User: The target is a CHRD domain-containing protein from Bacillales.

Target sequence: MEQFFIADLKGQNEVPPVDSDAFGVAKFVANKSCTKIKFVLKVNNIDNFVQAHIHKGDRDENGPVLVFLFGADLATLSEQNGITTRKGVVTGVITDDDIVKNDVGVKCVSDLLELMREERTYVNVHTEQNLAGEIRGQIVSTKRRRPHR

Starting minibinder sequence: MTKEEGEEIIEKVLEDIEEGEILPDEENNPSGNIRYVLKILLEVAILEKGDYDEMSDEEYEEYEEILDILFEALKKKLEERRR

Computed backbone of the complex, before any changes:
């Protein structure tokens, strides 16, 4: 059972592709009981960052939001034009209460993890200039042949 | 886990907090508690490095011991760098 996942975010992965100097990485760790996912999202060279999500979708499609990773209070972030930074770090924990109401059958963390294992989810970062998304990466499980080996 | 591997993990976490801006997250960390952020960064880095794709109860206990050791070492290094 996979417990560690990564997404490499870049503008060319958006649908349609976005020309952006921003990039990022999201990393996820599920607990043994599949009830919590800890995450780190790093974003680089981002202007006007307002929200980040996990969405359901294959690499060539757009789909519904399943989880907010950042920016649940959009009104406040929009008043300050989001976050502009050379390197931003977001951390958190996803529980069942964090699952956004949806029509694709994801009601709890266990449901979300099934989709993540199937590579049917992606992370993207939304900015004021690209409200549909500026950088994106498919969530994939990692194996023993990670780059740090 | 070797001592060198543990030191690499700690330095990576230190790089993230020293070179990166920790962004506010009212839902997941409303208190802004830096220790919580550090712990998550460390946990993710440990599990990324290790072979923990499916862990027994004994392996989870070992992981928790490693986490405790590295977290204490990280806190000590942060105190040293603040001088």
């Amino acid at each position: 059972m996979e417990q560690f996942f990564i997404a490499d975010l870049k503008g060319q992965n958006e649908v349609p592709p976005v020309d952006s100097d921003a990039f990022g990485v999201a990393k996820f760790v599920a607990n043994k009981s599949c009830t919590k996912i800890k995450f780190v999202l790093k974003v680089n060279n981002i202007d006007n960052f307002v929200q980040a999500h996990i969405h359901k979708g294959d690499r060539d499609e757009n789909g519904p939001v399943l989880v907010f990773l950042f920016g649940a209070d959009l009104a406040t972030l929009s008043e300050q034009n989001g976050i502009t930074t050379r390197k931003g770090v977001v951390t958190g924990v996803i529980t069942d209460d964090d699952i956004v109401k949806n029509d694709v059958g994801v009601k709890c963390v266990s449901d979300l993890l099934e989709l993540m294992r199937e590579e049917r989810t992606y992370v993207n970062v939304h900015t004021e200039q690209n409200l549909a998304g500026e950088i994106r990466g498919q969530i994939v499980s990692t194996k023993r042949r990670r780059p740090h080996r | 886990m070797t001592k060198e591997e543990g030191e690499e993990i700690i330095e990576k976490v230190l790089e993230d907090i020293e070179e990166g801006e920790i962004l506010p997250d009212e839902e997941n960390n409303p208190s802004g508690n830096i220790r919580y952020v550090l712990k998550i960064l460390l946990e993710v880095a440990i599990l990324e490095k290790g072979d923990y794709d499916e862990m027994s109860d004994e392996e989870y206990e070992e992981y928790e011991e490693i986490l405790d050791i590295l977290f204490e070492a990280l806190k000590k290094k942060l105190e040293e760098r603040r001088r």

All structures and effects on binding discussed here are computed predictions, not laboratory measurements.

What does the binder substitution L74V do?

Model: L74, in the binder's third helix, has no consistent contact with the target. The change is computed to be highly unfavorable, so the starting design remains the reference. The candidate can no longer be placed reliably on the target. Contacts do not explain this, though the shorter, beta-branched valine may support the helix less well.

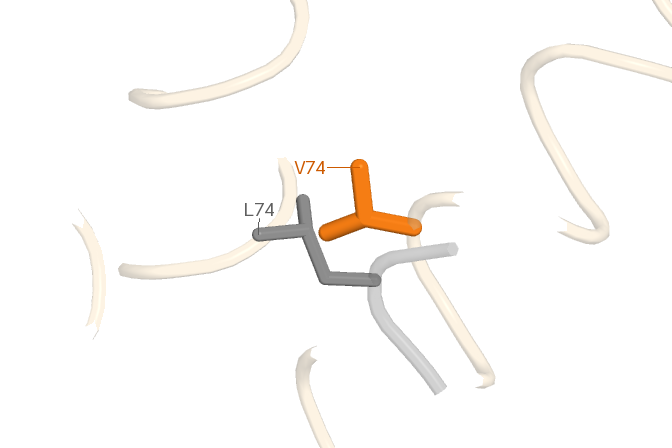
L74V overlaid on the earlier pose, with the old side chain gray and the new one orange; target residues, blue elsewhere, are too distant to appear. In every panel, a dashed line is a polar contact in that particular model; a bond that most other predictions lack is treated as absent in the text.

User: What about D51W?

Model: D51 sits in a binder loop and only grazes the target's R144. The substitution is predicted to be neutral and is not kept. Tryptophan finds no lasting partner, so its large ring probably adds little buried surface.

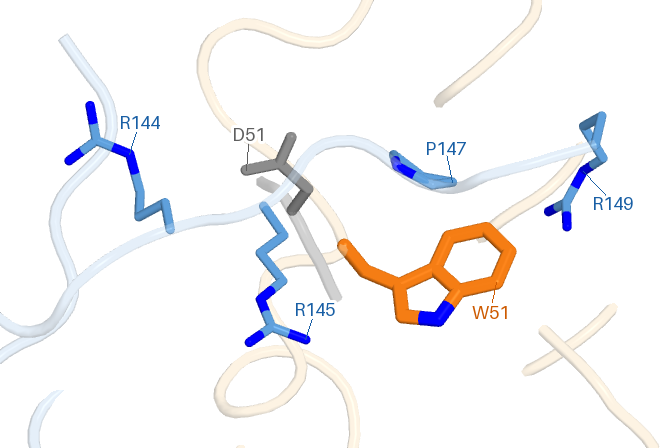
D51W with target residues R144, R145, P147 and R149.

User: How does L23I+E27Q fare?

Model: In the loop after the binder's first helix, L23 nestles against the target's F49, F70, I83, G88 and V90 and shares a backbone hydrogen bond with V89. Binder E27 lies near the similarly charged target D98. The pair is predicted to be harmless but no improvement, and the reference stands. Isoleucine keeps the same contacts, suggesting that this hydrophobic patch can accommodate it. Q27 removes the charge repulsion but only brushes the target's A72 and D98.

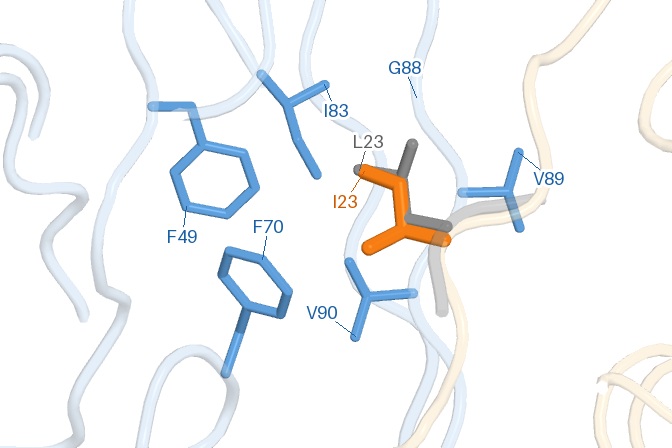
L23I among target residues F49, F70, I83, G88, V89 and V90.

User: And D25S, in the same loop?

Model: D25 makes glancing contact with the target's L69, V90 and T91. Serine is predicted to be neutral and is not adopted. It skims the target's L69, F70 and V90, while binder E27 and N28 settle against target A72 and F39, respectively. These adjustments apparently count for little.

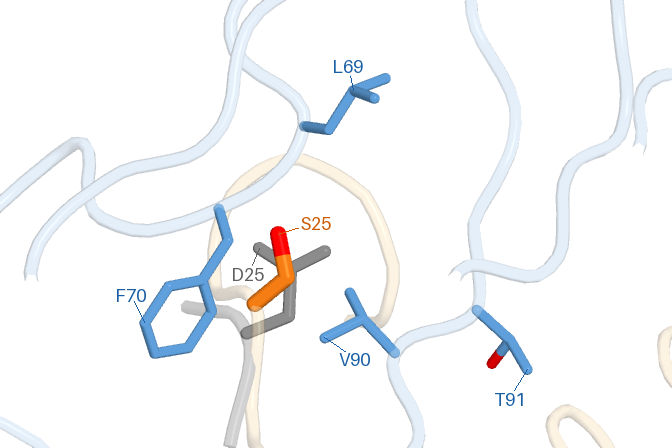
D25S beside target residues L69, F70, V90 and T91.

User: What happens with L23R?

Model: L23 occupies the hydrophobic patch around the target's F49, F70, I83 and V90. This candidate is expected to be a much weaker binder and is dropped. The pose shifts: arginine still meets the target's F70 and I83 and has backbone hydrogen bonds with V89 and T91, but loses F49, G88 and V90. Its charged tip probably suits this nonpolar surface far less than leucine or isoleucine does.

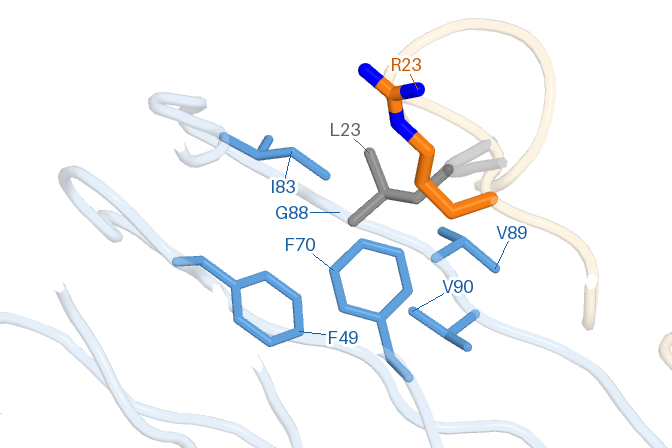
L23R with target residues F49, F70, I83, G88, V89 and V90.

User: What about its neighbor, with P24F?

Model: The loop residue P24 only just reaches the target's F70. The substitution is predicted to be neutral, leaving the reference unchanged. Phenylalanine touches F70 just as lightly. Binder D25 gains contact with target F70 and a hydrogen bond to the G71 backbone, and binder E27 meets target A72, without evident benefit.

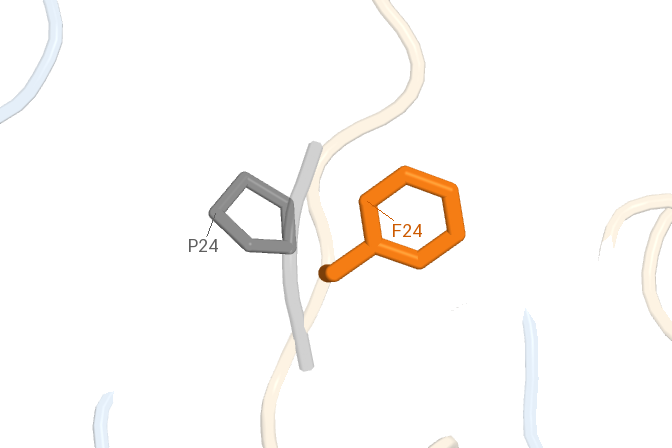
P24F, with no target residue near enough to be drawn.

User: How does G50L+D53E compare?

Model: Both positions lie in the loop between the binder's second and third helices. G50 has no regular partner, while D53 forms a salt bridge with the target's R144. The pair is predicted to be beneficial and becomes the reference. The L50 backbone hydrogen-bonds to target K143, and E53 rests against target R145 in place of the old bridge. The loop may fit this basic tail better, but neither substitution can be credited alone.

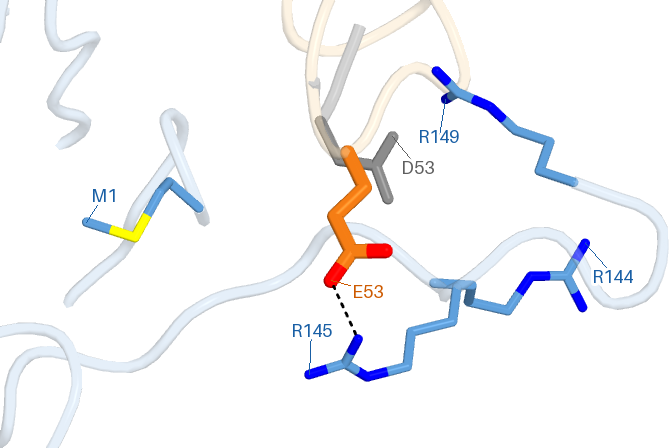
D53E with target residues M1, R144, R145 and R149.

User: On that reference, what does G20L+E54R do?

Model: Both are binder loop residues: G20 lightly touches the target's K87 and V89, and E54 hydrogen-bonds to the backbone of its M1. The result is a large predicted loss, so neither is kept. L20 presses against target K42, K87 and V89, while R54 has no stable contact. Target K87 trades its salt bridge with binder D16 for one with E19, and binder D57 loses its bridge to target K32. Losing glycine's flexibility or putting a positive charge near the basic tail could each contribute.

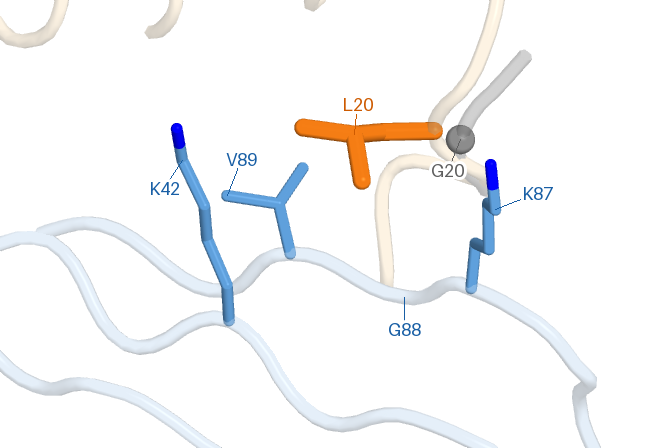
G20L beside target residues K42, K87, G88 and V89.

User: And I22L+E43R?

Model: The binder's loop residue I22 leans on target V89, and E43, in the second helix, lies against target K38 in a salt bridge. The combination is computed to be strongly unfavorable and is set aside. No dependable arrangement of the complex emerges, so there are no new contacts to read. Repulsion between arginine and K38 is plausible, though I22L may also matter.

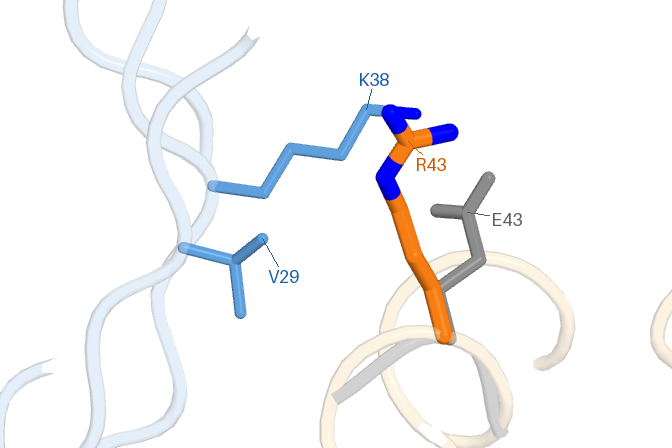
E43R overlaid on the earlier pose, with target residues V29 and K38.

User: What does E54N do?

Model: E54 hydrogen-bonds to the backbone of the target's M1. Asparagine is predicted to be neutral and is not carried forward. It loses that bond, while binder Y52 gains contacts with target Q3 and V29 and a hydrogen bond to the A30 backbone. Either these compensate or the original bond contributes little.

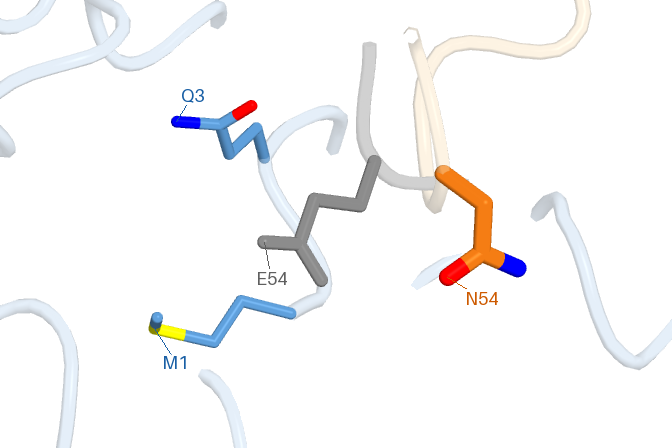
E54N with target residues M1 and Q3.

User: How about D16Y+D57E?

Model: D16, in the binder's first helix, forms salt bridges with the target's K42 and K87, and D57, in the third, forms one with its K32. The pair is predicted to be very harmful and is discarded. Y16 still touches K42 and hydrogen-bonds to it, but has no charge to pair with either lysine. E57 keeps its charge yet hardly reaches K32. The lost bridges are the likely cause, with each substitution's share unknown.

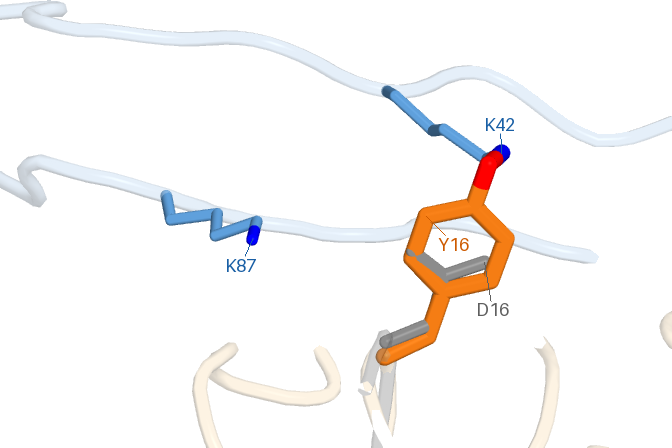
D16Y with target residues K42 and K87.

User: What about K12E?

Model: K12, also in the first helix, makes no sustained contact with the target. This candidate is expected to be a stronger binder and becomes the reference, retaining G50L+D53E. E12 forms salt bridges with the target's K27 and K42. The reversal probably helps by presenting an acid to these lysines where the binder previously offered another positive charge.

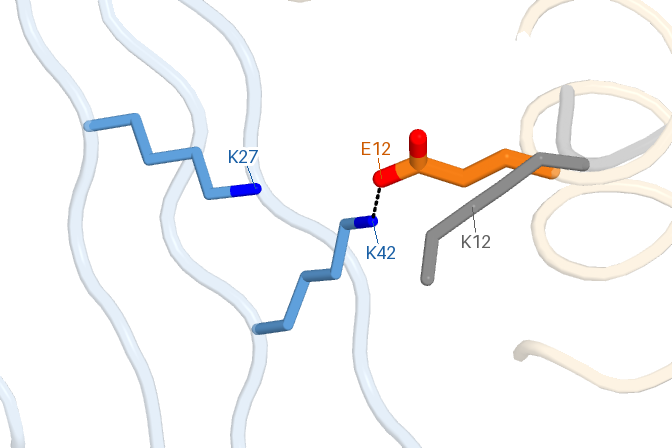
K12E with target residues K27 and K42.

User: What is the effect of M55P?

Model: M55, in the loop before the binder's third helix, only brushes target K32. Proline is predicted to be strongly deleterious and is not kept. It has no steady partner itself. Binder D51 and E54 gain contacts with target R145 and K32, but binder E12 loses its bridge to target K27, and binder N28 and E48 lose their hydrogen bonds with target V93 and K143. Proline's restricted backbone may reshape the loop and disturb distant contacts.

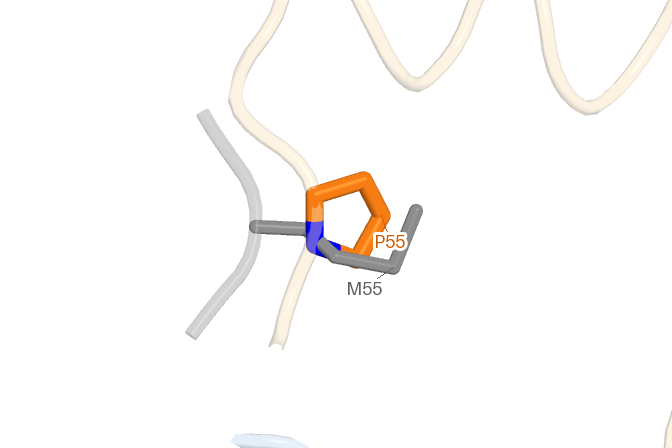
M55P with the old binder overlaid on the new pose and no target residue close enough to show.

User: What happens when L23I+D25S are combined?

Model: In the current reference, L23 touches the target's F49, F70, I83 and V90 and pairs with the V89 backbone, while D25 grazes target T91 and G92. The result is a large predicted loss, and the reference holds. I23 keeps those contacts and adds target G88, and S25 skims T91, but the hydrogen bonds from binder N28 and E48 to target V93 and K143 disappear. Both substitutions appear in neutral candidates built on the starting design, so the combination or the changed background may be responsible. The local contacts do not explain it.

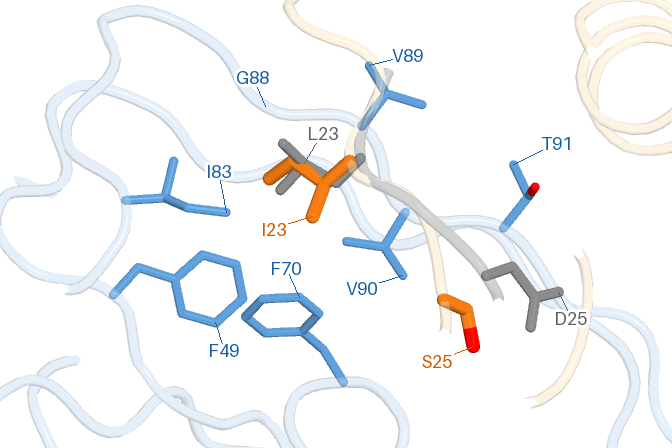
L23I+D25S with target residues F49, F70, I83, G88, V89, V90 and T91.

User: How does E43K fare?

Model: E43 lies against the target's K38 and forms a salt bridge with it. Lysine is computed to be highly unfavorable, so glutamate stays. K43 still touches K38, which now brings like charges together. Attraction probably turns into repulsion, a reading that also fits the earlier candidate containing E43R.

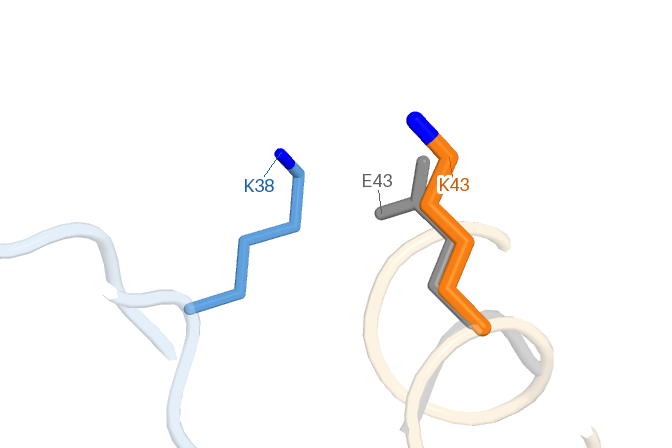
E43K beside target residue K38.

User: And E54N+L70F?

Model: E54 now hydrogen-bonds to the target's M1 backbone and, through its own backbone, to target R146. L70, in the binder's third helix, has no persistent target contact. This candidate is expected to be a weaker binder and is not adopted. Neither new residue engages the target. Binder V44 and Y52 gain contacts with target F4 and Q3, but binder E12 loses its bridge to target K27, and binder E26 approaches the acidic target D73. The earlier neutral E54N casts suspicion on L70F, although the different reference leaves that uncertain.

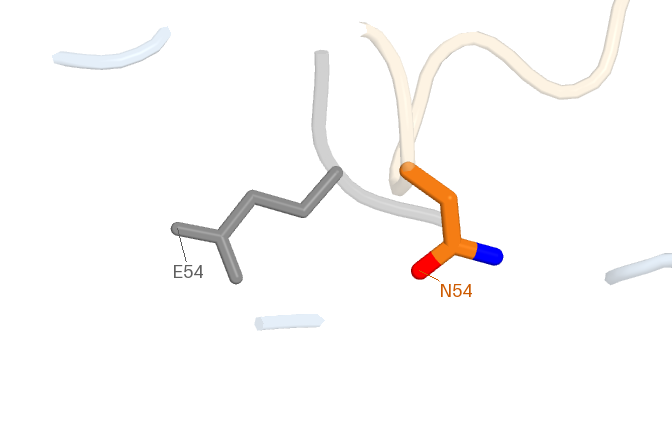
E54N with the old binder overlaid on the new pose and no target residue within drawing range.

User: What does V44F+Y52F do?

Model: V44, in the binder's second helix, fits against the target's K27, V29 and V40, and the loop residue Y52 rests on its R146. The pair is predicted to be very harmful and is not kept. F44 additionally reaches target F28, K38 and F39, while F52 loses contact. Binder E12 loses its salt bridges, and binder D16 no longer lies against target K42. The bulky ring at position 44 may push the first helix away, though Y52F could contribute too.

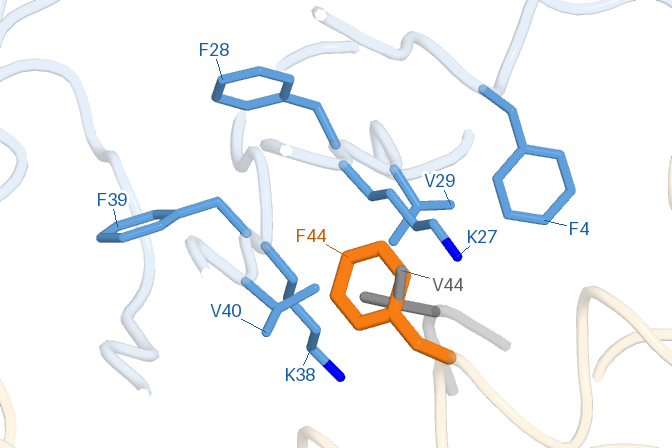
V44F among target residues F4, K27, F28, V29, K38, F39 and V40.

User: Which design is best overall?

Model: The design carrying K12E+G50L+D53E is best, with a large predicted gain over the start and a confidently modelled interface.

Final sequence: MTKEEGEEIIEEVLEDIEEGEILPDEENNPSGNIRYVLKILLEVAILEKLDYEEMSDEEYEEYEEILDILFEALKKKLEERRR

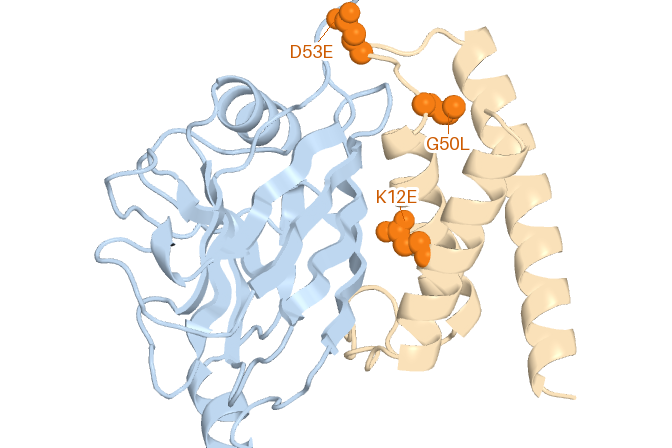
The whole final complex, with the target pale blue, the binder pale orange and the side chains that differ from the start as orange spheres.

User: What does this target want from a binder?

Model: The predictions favor hydrophobic contacts flanked by acidic residues. The binder loop from E21 to L23 pairs its backbone with the target's K87 and V89, placing leucine against F49, F70, I83 and V90. In the second helix, the aliphatic I40, L41, V44 and L47 cover the target's strands around V29, V40 and T91.

Around these contacts, the predictions favor acids facing the target's lysines: binder E12 with K27 and K42, D16 with K42 and K87, E43 with K38, E48 with K27, and D57 with K32. Single substitutions support this most directly at positions 12 and 43. L50 and E53 are favored as a pair near the target's basic tail.

The models argue against a positive charge at binder position 23 or 43, proline at 55 and valine at 74, even though that last position lies off the interface. Extra bulk at 16, 20 or 44 also looks risky, but that evidence comes only from paired substitutions. Added contacts need not improve predicted binding when existing salt bridges and hydrogen bonds are lost, and substitutions tolerated in one design may not be tolerated together in another.